# Fitting a minibinder to a bacterial RES domain

How do you cover exposed aromatic rings when they sit among charges? That is the problem posed by this bacterial RES domain-containing protein. A short helix displays three consecutive phenylalanines, while nearby strands and loops mix tyrosines with acidic and basic side chains.

Here is the target: MTAVWRIEKEKYAREAFSGDGAFFFGGRWNQAGTRIIYASQTLALAALEKFVHLQADCGAMRFVCFKIKIPAGVKIKTLESASLPAGWRKSPATDATKDLGTRWAQKMESALLRVPSVIIPPEFDYLINPRHPDYRLLKIGKPADFSFDPRMWTR

And here is our starting binder, 63 residues long: MSRRFKRALAEASDLTPEQKEIFRKLFENLSPEQLLEQFRKDPELGRLFRAIFGDPYDGDGQQ

The predicted pose of the binder on its target:
């Protein structure tokens, strides 16, 4: 059984699976207007993905992590780096990857899309489509306390 | 209105009282889809929305 991970500020734990961030602001792999929940292959990758976007004043912030278990019968579509459009790693993200994830979600192709991580390319991030019928089969764990090592904040 | 929007609105020192009331009314009266349409029609309001209300998501989706 595959597991993937999502980290959120403790104060927003109840909204961690709303997909609102992707909906209102878009993401690398979706245009605004499409609900996607982003997760990572490992807790370490989820931590790195979260940390690189945190503001400097988050050192006292409390976080939680969610383990998301994916039953064997749930389809995961994979996008391999070799098949991706040129510039898929650019910052800021371009429409090329935004349109790919948007079309995947709109077509309801699978509950999850596995994509290469821009930060750690040999590893994968996961898009979760909360509107896909198989979303309800995912086993979302209770929030567990998570902390970044204090040395990560003192530079 | 989501907890993130509620907190962000309460904490927004960069918004005037009039701007806060505008966003409060939008969040109370419009669905998420209607909000996006409003921000498309009024790009300056949309830019302000992203600047103030995007921060609580900490780049979620930018993986």
């Amino acid at each position: 059984m595959t597991a993937v991970w999502r980290i959120e500020k403790e104060k927003y734990a109840r909204e961690a699976f709303s997909g609102d961030g992707a909906f209102f602001f878009g993401g690398r792999w979706n245009q605004a207007g499409t609900r996607i929940i982003y997760a990572s292959q490992t807790l370490a990758l989820a931590a790195l993905e979260k940390f690189v976007h945190l503001q400097a004043d988050c050192g006292a912030m409390r976080f939680v992590c969610f383990k998301i278990k994916i039953p064997a019968g749930v389809k995961i579509k994979t996008l391999e780096s070799a098949s991706l459009p040129a510039g898929w790693r650019k910052s800021p993200a371009t429409d090329a990857t935004k349109d790919l994830g948007t079309r995947w979600a709109q077509k309801m192709e699978s509950a999850l899309l596995r994509v290469p991580s821009v930060i750690i390319p040999p590893e994968f991030d996961y898009l979760i489509n909360p509107r896909h019928p198989d979303y309800r089969l995912l086993k979302i764990g209770k929030p567990a306390d998570f902390s970044f090592d204090p040395r990560m904040w003192t530079r | 209105m989501s907890r993130r929007f509620k907190r962000a609105l309460a904490e927004a020192s960069d918004l005037t009282p009039e701007q806060k009331e505008i966003f409060r009314k939008l969040f109370e009266n419009l669905s998420p889809e209607q909000l996006l349409e409003q921000f498309r029609k009024d790009p300056e309001l949309g830019r302000l929305f992203r600047a103030i209300f995007g921060d609580p998501y900490d780049g979620d989706g930018q993986q």

Every structure is a model, and every verdict on binding comes from a computed assessment of the interface, not a measurement. We compare each variant with the best design so far, the reference.

## The aromatic patch and its rim

With R7I/P32S introduced, the binder's predicted affinity for the target rises. In binder helix 1, isoleucine keeps arginine's contact with target Y12 without placing a positive charge beside target K11. In helix 3, serine still touches target F23 and F24 and adds a hydrogen bond to R35. Either change could be responsible, and both enter the reference.

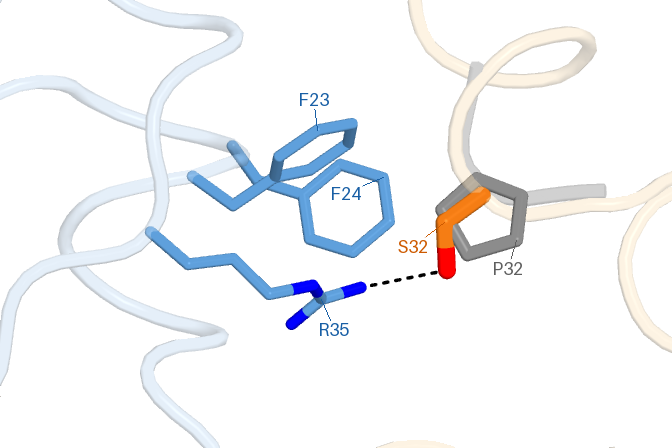
P32S near target F23, F24 and R35, with the old side chain gray, the new one orange and target residues blue. Dashes in these pictures mark polar contacts in a single prediction; the discussion ignores those that don't recur across predictions.

P56A: a better binder, by prediction. In the reference, this helix 4 proline only grazes target H53, whereas alanine rests against target Y12. Binder R4 also gains a salt bridge to target E8, although several contacts with target F24 disappear. Removing proline's rigid ring may let the helix settle differently. We keep A56.

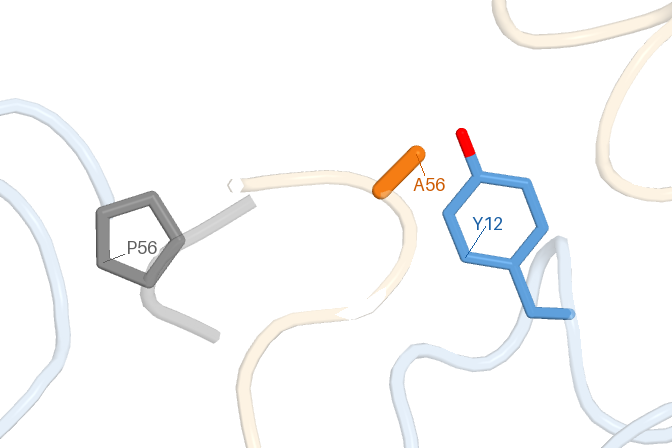
P56A beside target Y12, with the old binder laid onto the new pose.

S32K/L36I/D55H likely disfavors complex formation, and strongly. Binder K32 gains a salt bridge to target D20 but brings like charge near R35, where serine had a hydrogen bond. I36 trades target A32 for F24, and H55 in helix 4 loses aspartate's hydrogen bond to target Q55. The new salt bridge evidently cannot rescue this combination, so the reference stands.

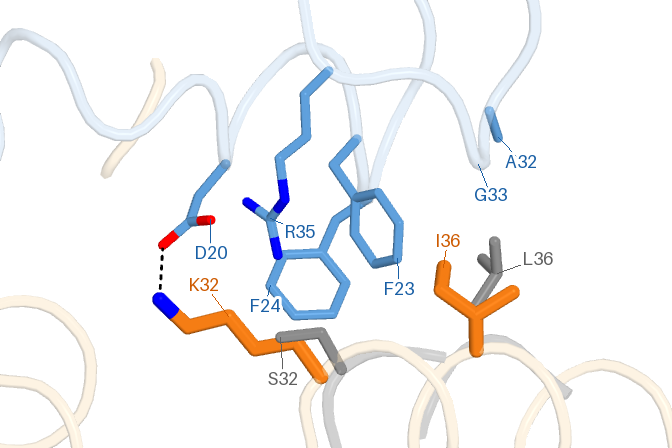
S32K and L36I among target D20, F23, F24, A32, G33 and R35.

With L36E/D60N, predicted binding weakens sharply. Binder E36 still lies against target F23, putting a carboxylate where leucine offered hydrocarbon. In the binder's tail, N60 loses aspartate's salt bridge to target R6 and hydrogen bond to the G21 backbone. Both are plausible costs, and we keep neither change.

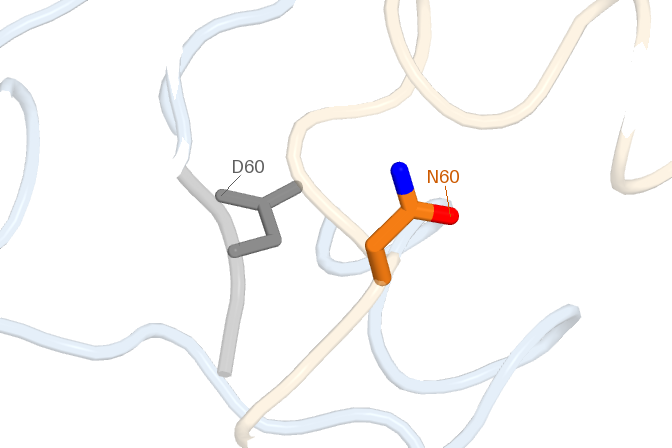
D60N, with the old binder laid onto the new pose and no target residue near enough to draw.

## The tail and the surface around target Y38

Given F5L/G61A/Q62F, affinity for the target will probably increase. Binder position 5 has no lasting contact before or after, but the tail rearranges. A61 meets target A22 and Y38, and the backbone hydrogen bond with target R28 passes from binder position 61 to 62. Where glutamine touched only target H53, F62 reaches Y38, A39, E49, H53 and D125. Filling this pocket with a ring is an attractive explanation, though the changes arrive together. All three join the reference.

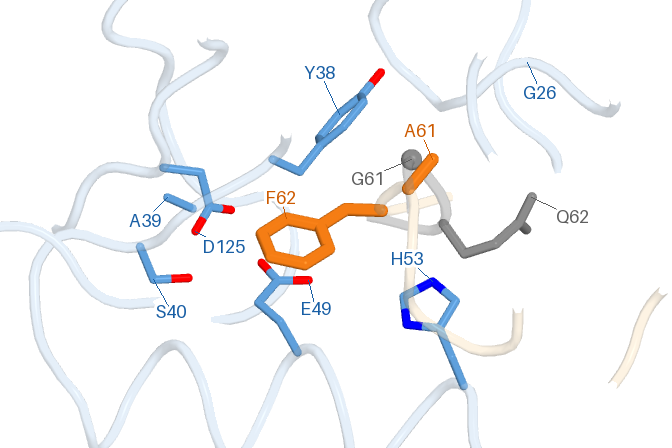
Q62F and G61A with target G26, Y38, A39, S40, E49, H53 and D125.

With D58A introduced, computed affinity holds about steady. This tail residue loses contact with target H53 and L54 but keeps its hydrogen bond to K50. That bond uses the binder's backbone, which may be why the carboxylate is dispensable. The reference keeps D58.

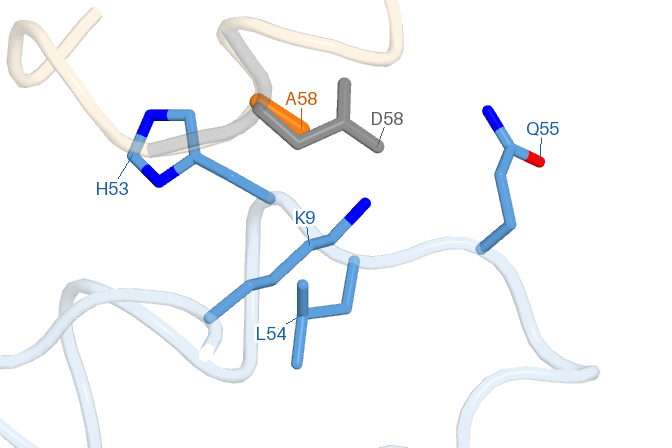
D58A near target K9, H53, L54 and Q55.

## The helices and their exposed faces

I7T/E11Y/L36D: a far worse binder, as modelled. In the reference, binder I7 touches target Y12, binder E11 pairs with target K11, and binder L36 covers target F23. The changes make two hydrophobic contacts polar and remove a charge partner, but the variant cannot be placed reliably, so we cannot describe its contacts. We set it aside.

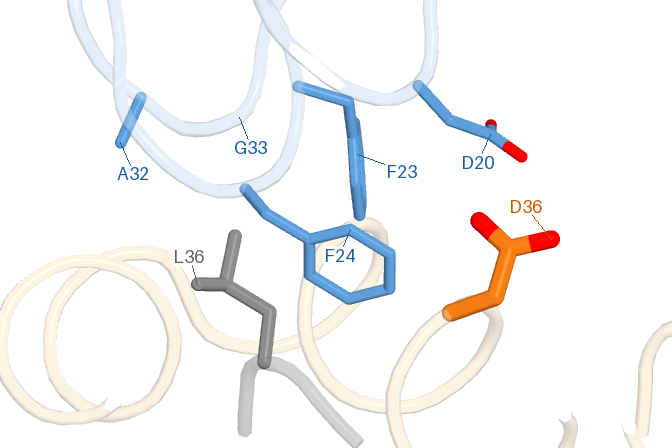
L36D, with the variant laid onto the earlier design's pose, near target D20, F23, F24, A32 and G33.

R3Q/I7L likely leaves complex formation essentially unaffected. In helix 1, glutamine gives up arginine's salt bridge to target E15 but also escapes the like charge of target R14, so the effects may cancel. Leucine meets target Y12 as isoleucine did. The reference is unchanged.

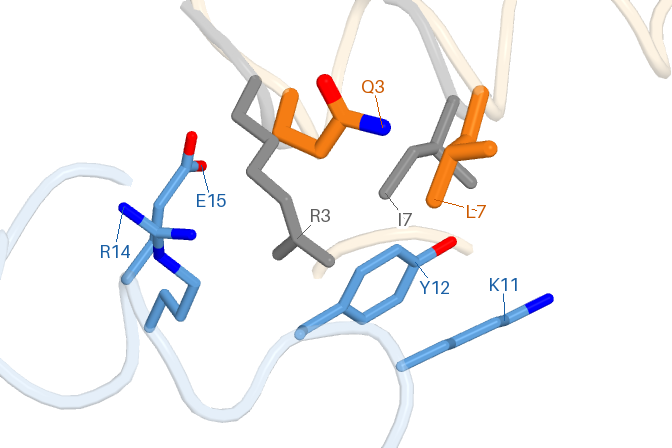
R3Q and I7L beside target K11, Y12, R14 and E15.

With R47K, predicted binding holds steady. Neither side chain at this helix 4 position engages the target consistently, and the charge is preserved. We stay with arginine.

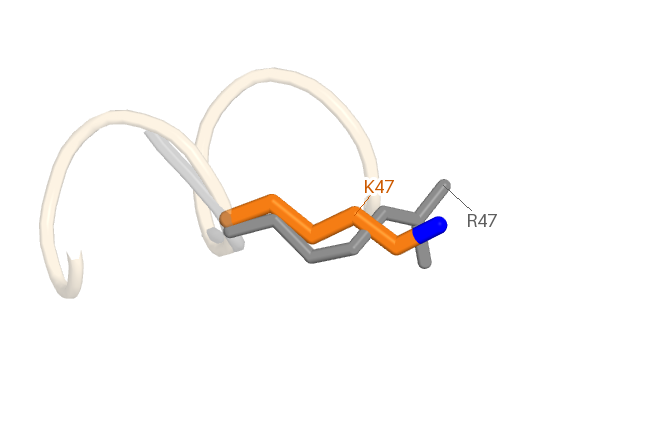
R47K, with no target residue close enough to show.

In the event of E33Y/A56F/F62H, affinity will probably fall steeply. Binder Y33 still touches target F23 but loses glutamate's salt bridge to R35. F56, despite its bulk, only brushes target K9 and Y12. The smaller, more polar H62 loses target A39, H53 and the backbone bond with R28. Three regions change at once, so blame is uncertain, and nothing is retained.

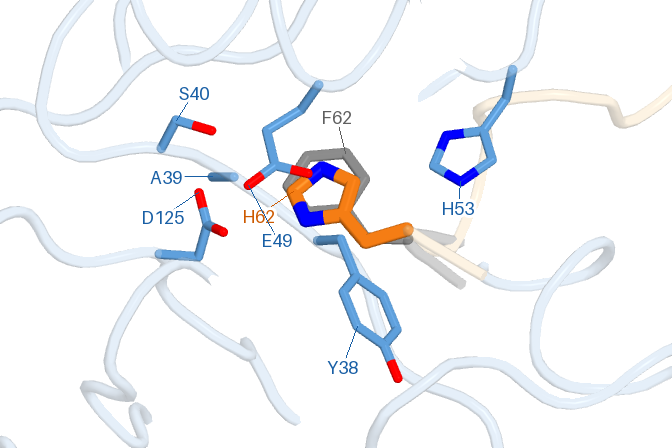
F62H among target Y38, A39, S40, E49, H53 and D125.

With R24N/K25E introduced, modelled affinity stays about level. Both positions lie in binder helix 2, without lasting target contacts before or after. That probably explains why even a charge reversal passes unnoticed. The reference stays.

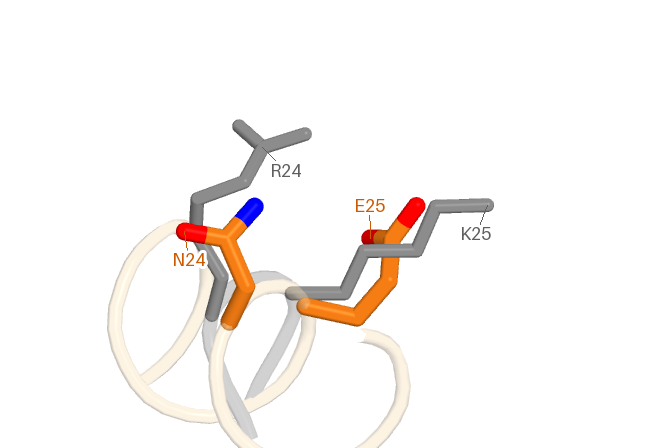
R24N and K25E, with no target residue within drawing range.

## Helix 4 and the tail

F62K: a worse binder, by prediction. Lysine keeps the backbone bond with target R28 but loses the ring's contacts with Y38, A39, E49, H53 and D125. You might expect it to pair with those two acids, yet no salt bridge appears. This change comes alone, so it is our cleanest evidence that the pocket prefers a ring to a flexible cation. F62 remains.

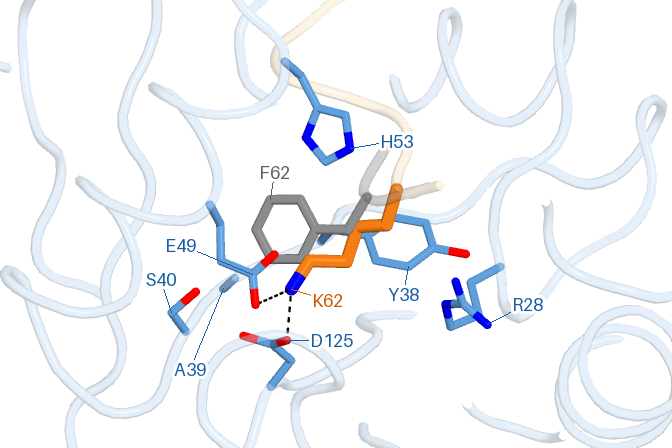
F62K with target R28, Y38, A39, S40, E49, H53 and D125.

G54A likely makes little difference to complex formation. The added methyl in helix 4 turns a glancing approach to target F25 into a contact, while at target F24, binder L5 comes in and binder F39 drops out. There seems to be room for alanine but little reward, and we keep glycine.

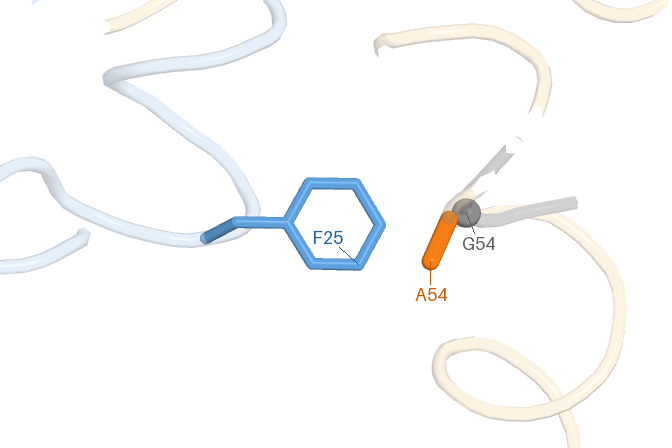
G54A next to target F25.

With L36I/Y57H/F62N, predicted binding weakens greatly. Binder I36 actually reaches more of the target, adding F24 and G33. In helix 4, however, H57 loses tyrosine's contacts with target D20 and F24. N62 hydrogen-bonds to target D125 and still touches Y38, but abandons the rest of the pocket. Shrinking two aromatic side chains may outweigh those gains. The reference stands.

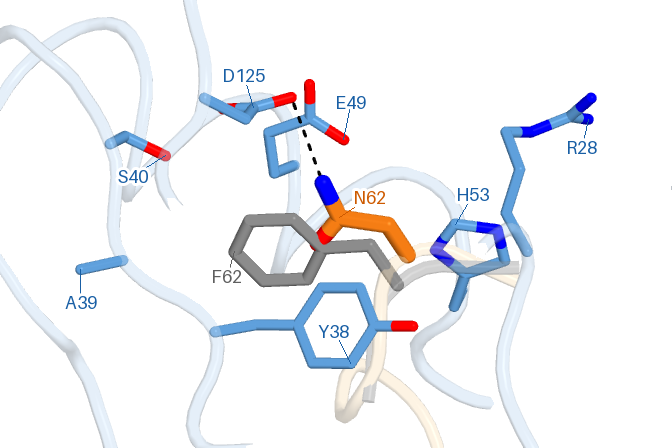
F62N amid target R28, Y38, A39, S40, E49, H53 and D125.

Given K6R/E28D/D58A, affinity will probably stay put. Binder positions 6 and 28, in helices 1 and 2, keep their charges and make no regular target contact. A58 again preserves the backbone bond to target K50, consistent with its behavior alone. None is carried forward.

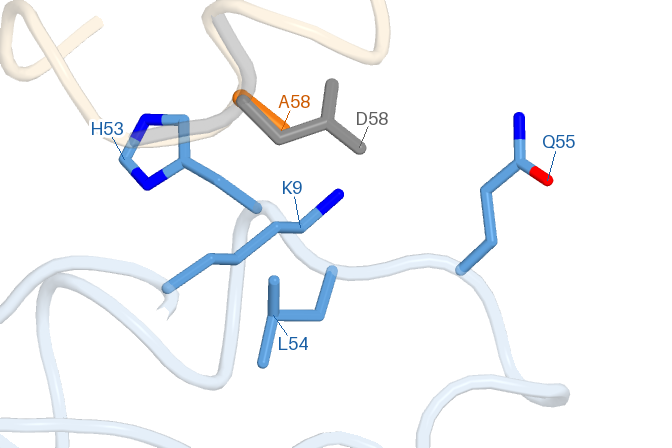
D58A alongside target K9, H53, L54 and Q55.

With E33Q/F62Y/Q63R introduced, computed affinity falls. Binder Q33 loses the salt bridge to target R35. Y62 keeps most of phenylalanine's contacts and hydrogen-bonds to target S40, but leaves H53. R63 also leaves target H53, touching F25 instead. The lost charge pair or the release of H53 could explain the decline, so tyrosine itself remains an open question. We keep the reference.

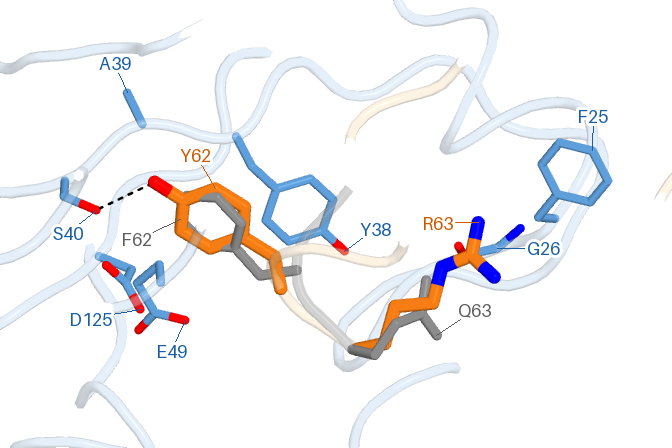
F62Y and Q63R with target F25, G26, Y38, A39, S40, E49 and D125.

I7A/Y57I/F62G: a much worse binder, as modelled. Binder A7 no longer reaches target Y12. I57 still touches target F24 and F25 and gains a backbone bond with G21, but loses D20. G62 has no side chain for the pocket, making just a backbone bond to target H53. Lost hydrophobic surface is the probable common cost, and we discard the variant.

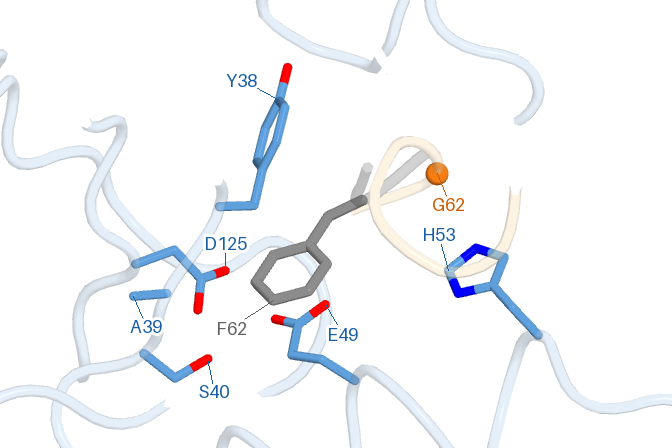
F62G beside target Y38, A39, S40, E49, H53 and D125.

L36D/F49L/D55E likely disfavors complex formation by a wide margin. Binder E55 trades target Q55 for salt bridges to K9 and K11 and a hydrogen bond to Y12. Meanwhile D36 leaves target F23, and L49 in helix 4 leaves F24 and F25. Binder S32 and E33 also come off the patch. The new polar bonds apparently cannot pay for uncovering the phenylalanines, and the reference holds.

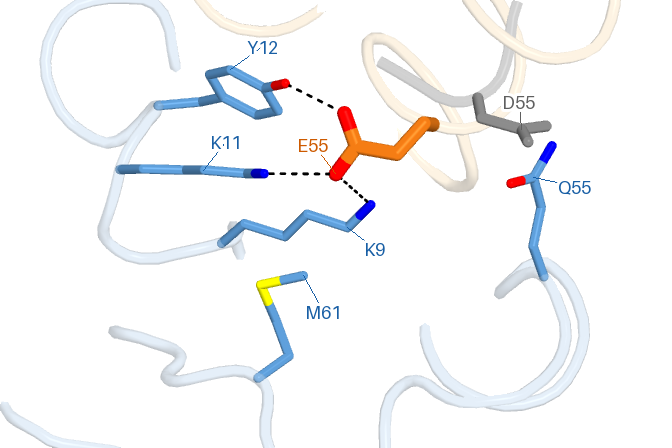
D55E near target K9, K11, Y12, Q55 and M61.

With Y57F/D60L, predicted binding weakens. Binder F57 keeps all of tyrosine's contacts. L60 loses aspartate's bonds to target R6 and G21, and binder D58 shifts to pair with R6, leaving target K50, H53 and L54. This points toward the lost aspartate, as D60N did, although neither variant isolates it. We keep neither change.

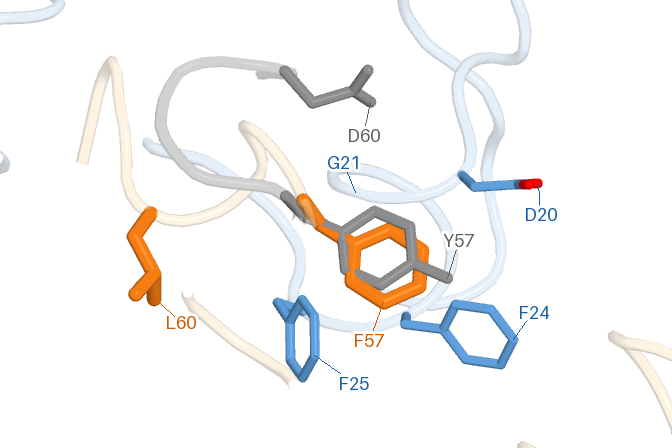
D60L and Y57F with target D20, G21, F24 and F25, the old binder laid onto the new pose.

## The whole interface

The best design carries F5L/R7I/P32S/P56A/G61A/Q62F. Its interface is modelled with confidence, and it is predicted to bind far better than the starting design.

Its sequence is: MSRRLKIALAEASDLTPEQKEIFRKLFENLSSEQLLEQFRKDPELGRLFRAIFGDAYDGDAFQ

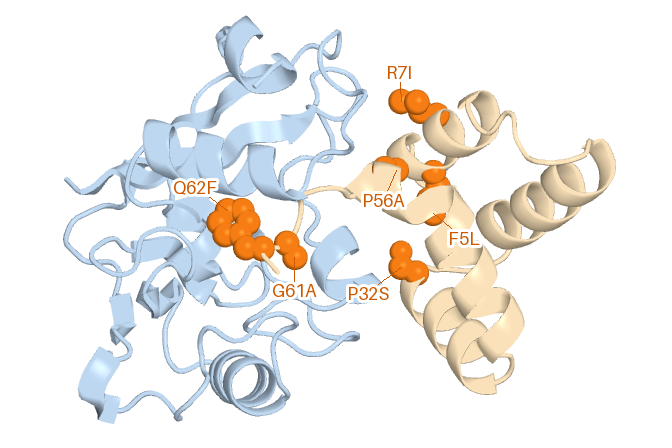
The whole final complex, with the target pale blue, the binder pale orange and side chains that differ from the start as orange spheres.

So what does this target want? The predictions favor hydrophobic cover over its F23, F24 and F25, supplied by binder L35, L36, F39, F49 and Y57. Every variant replacing L36 fares much worse, even with isoleucine, though always alongside other changes. Against target Y12, they favor an aliphatic side chain at binder position 7 and alanine at 56. In the tail, they favor phenylalanine at 62, beside A61, filling the pocket around target Y38 while its backbone bonds to R28.

Around these contacts, the models support keeping binder D60 opposite target R6, binder E33 opposite target R35, and a small serine at binder position 32, although this evidence comes from combined changes. Binder positions 6, 24, 25, 28, 47, 54 and 58 tolerate the replacements tried.

The predictions argue against acids at binder position 36, smaller side chains at 49 and 57, and small or charged replacements for F62. Above all, they favor keeping the target's aromatic surfaces covered over trading that cover for another salt bridge or hydrogen bond.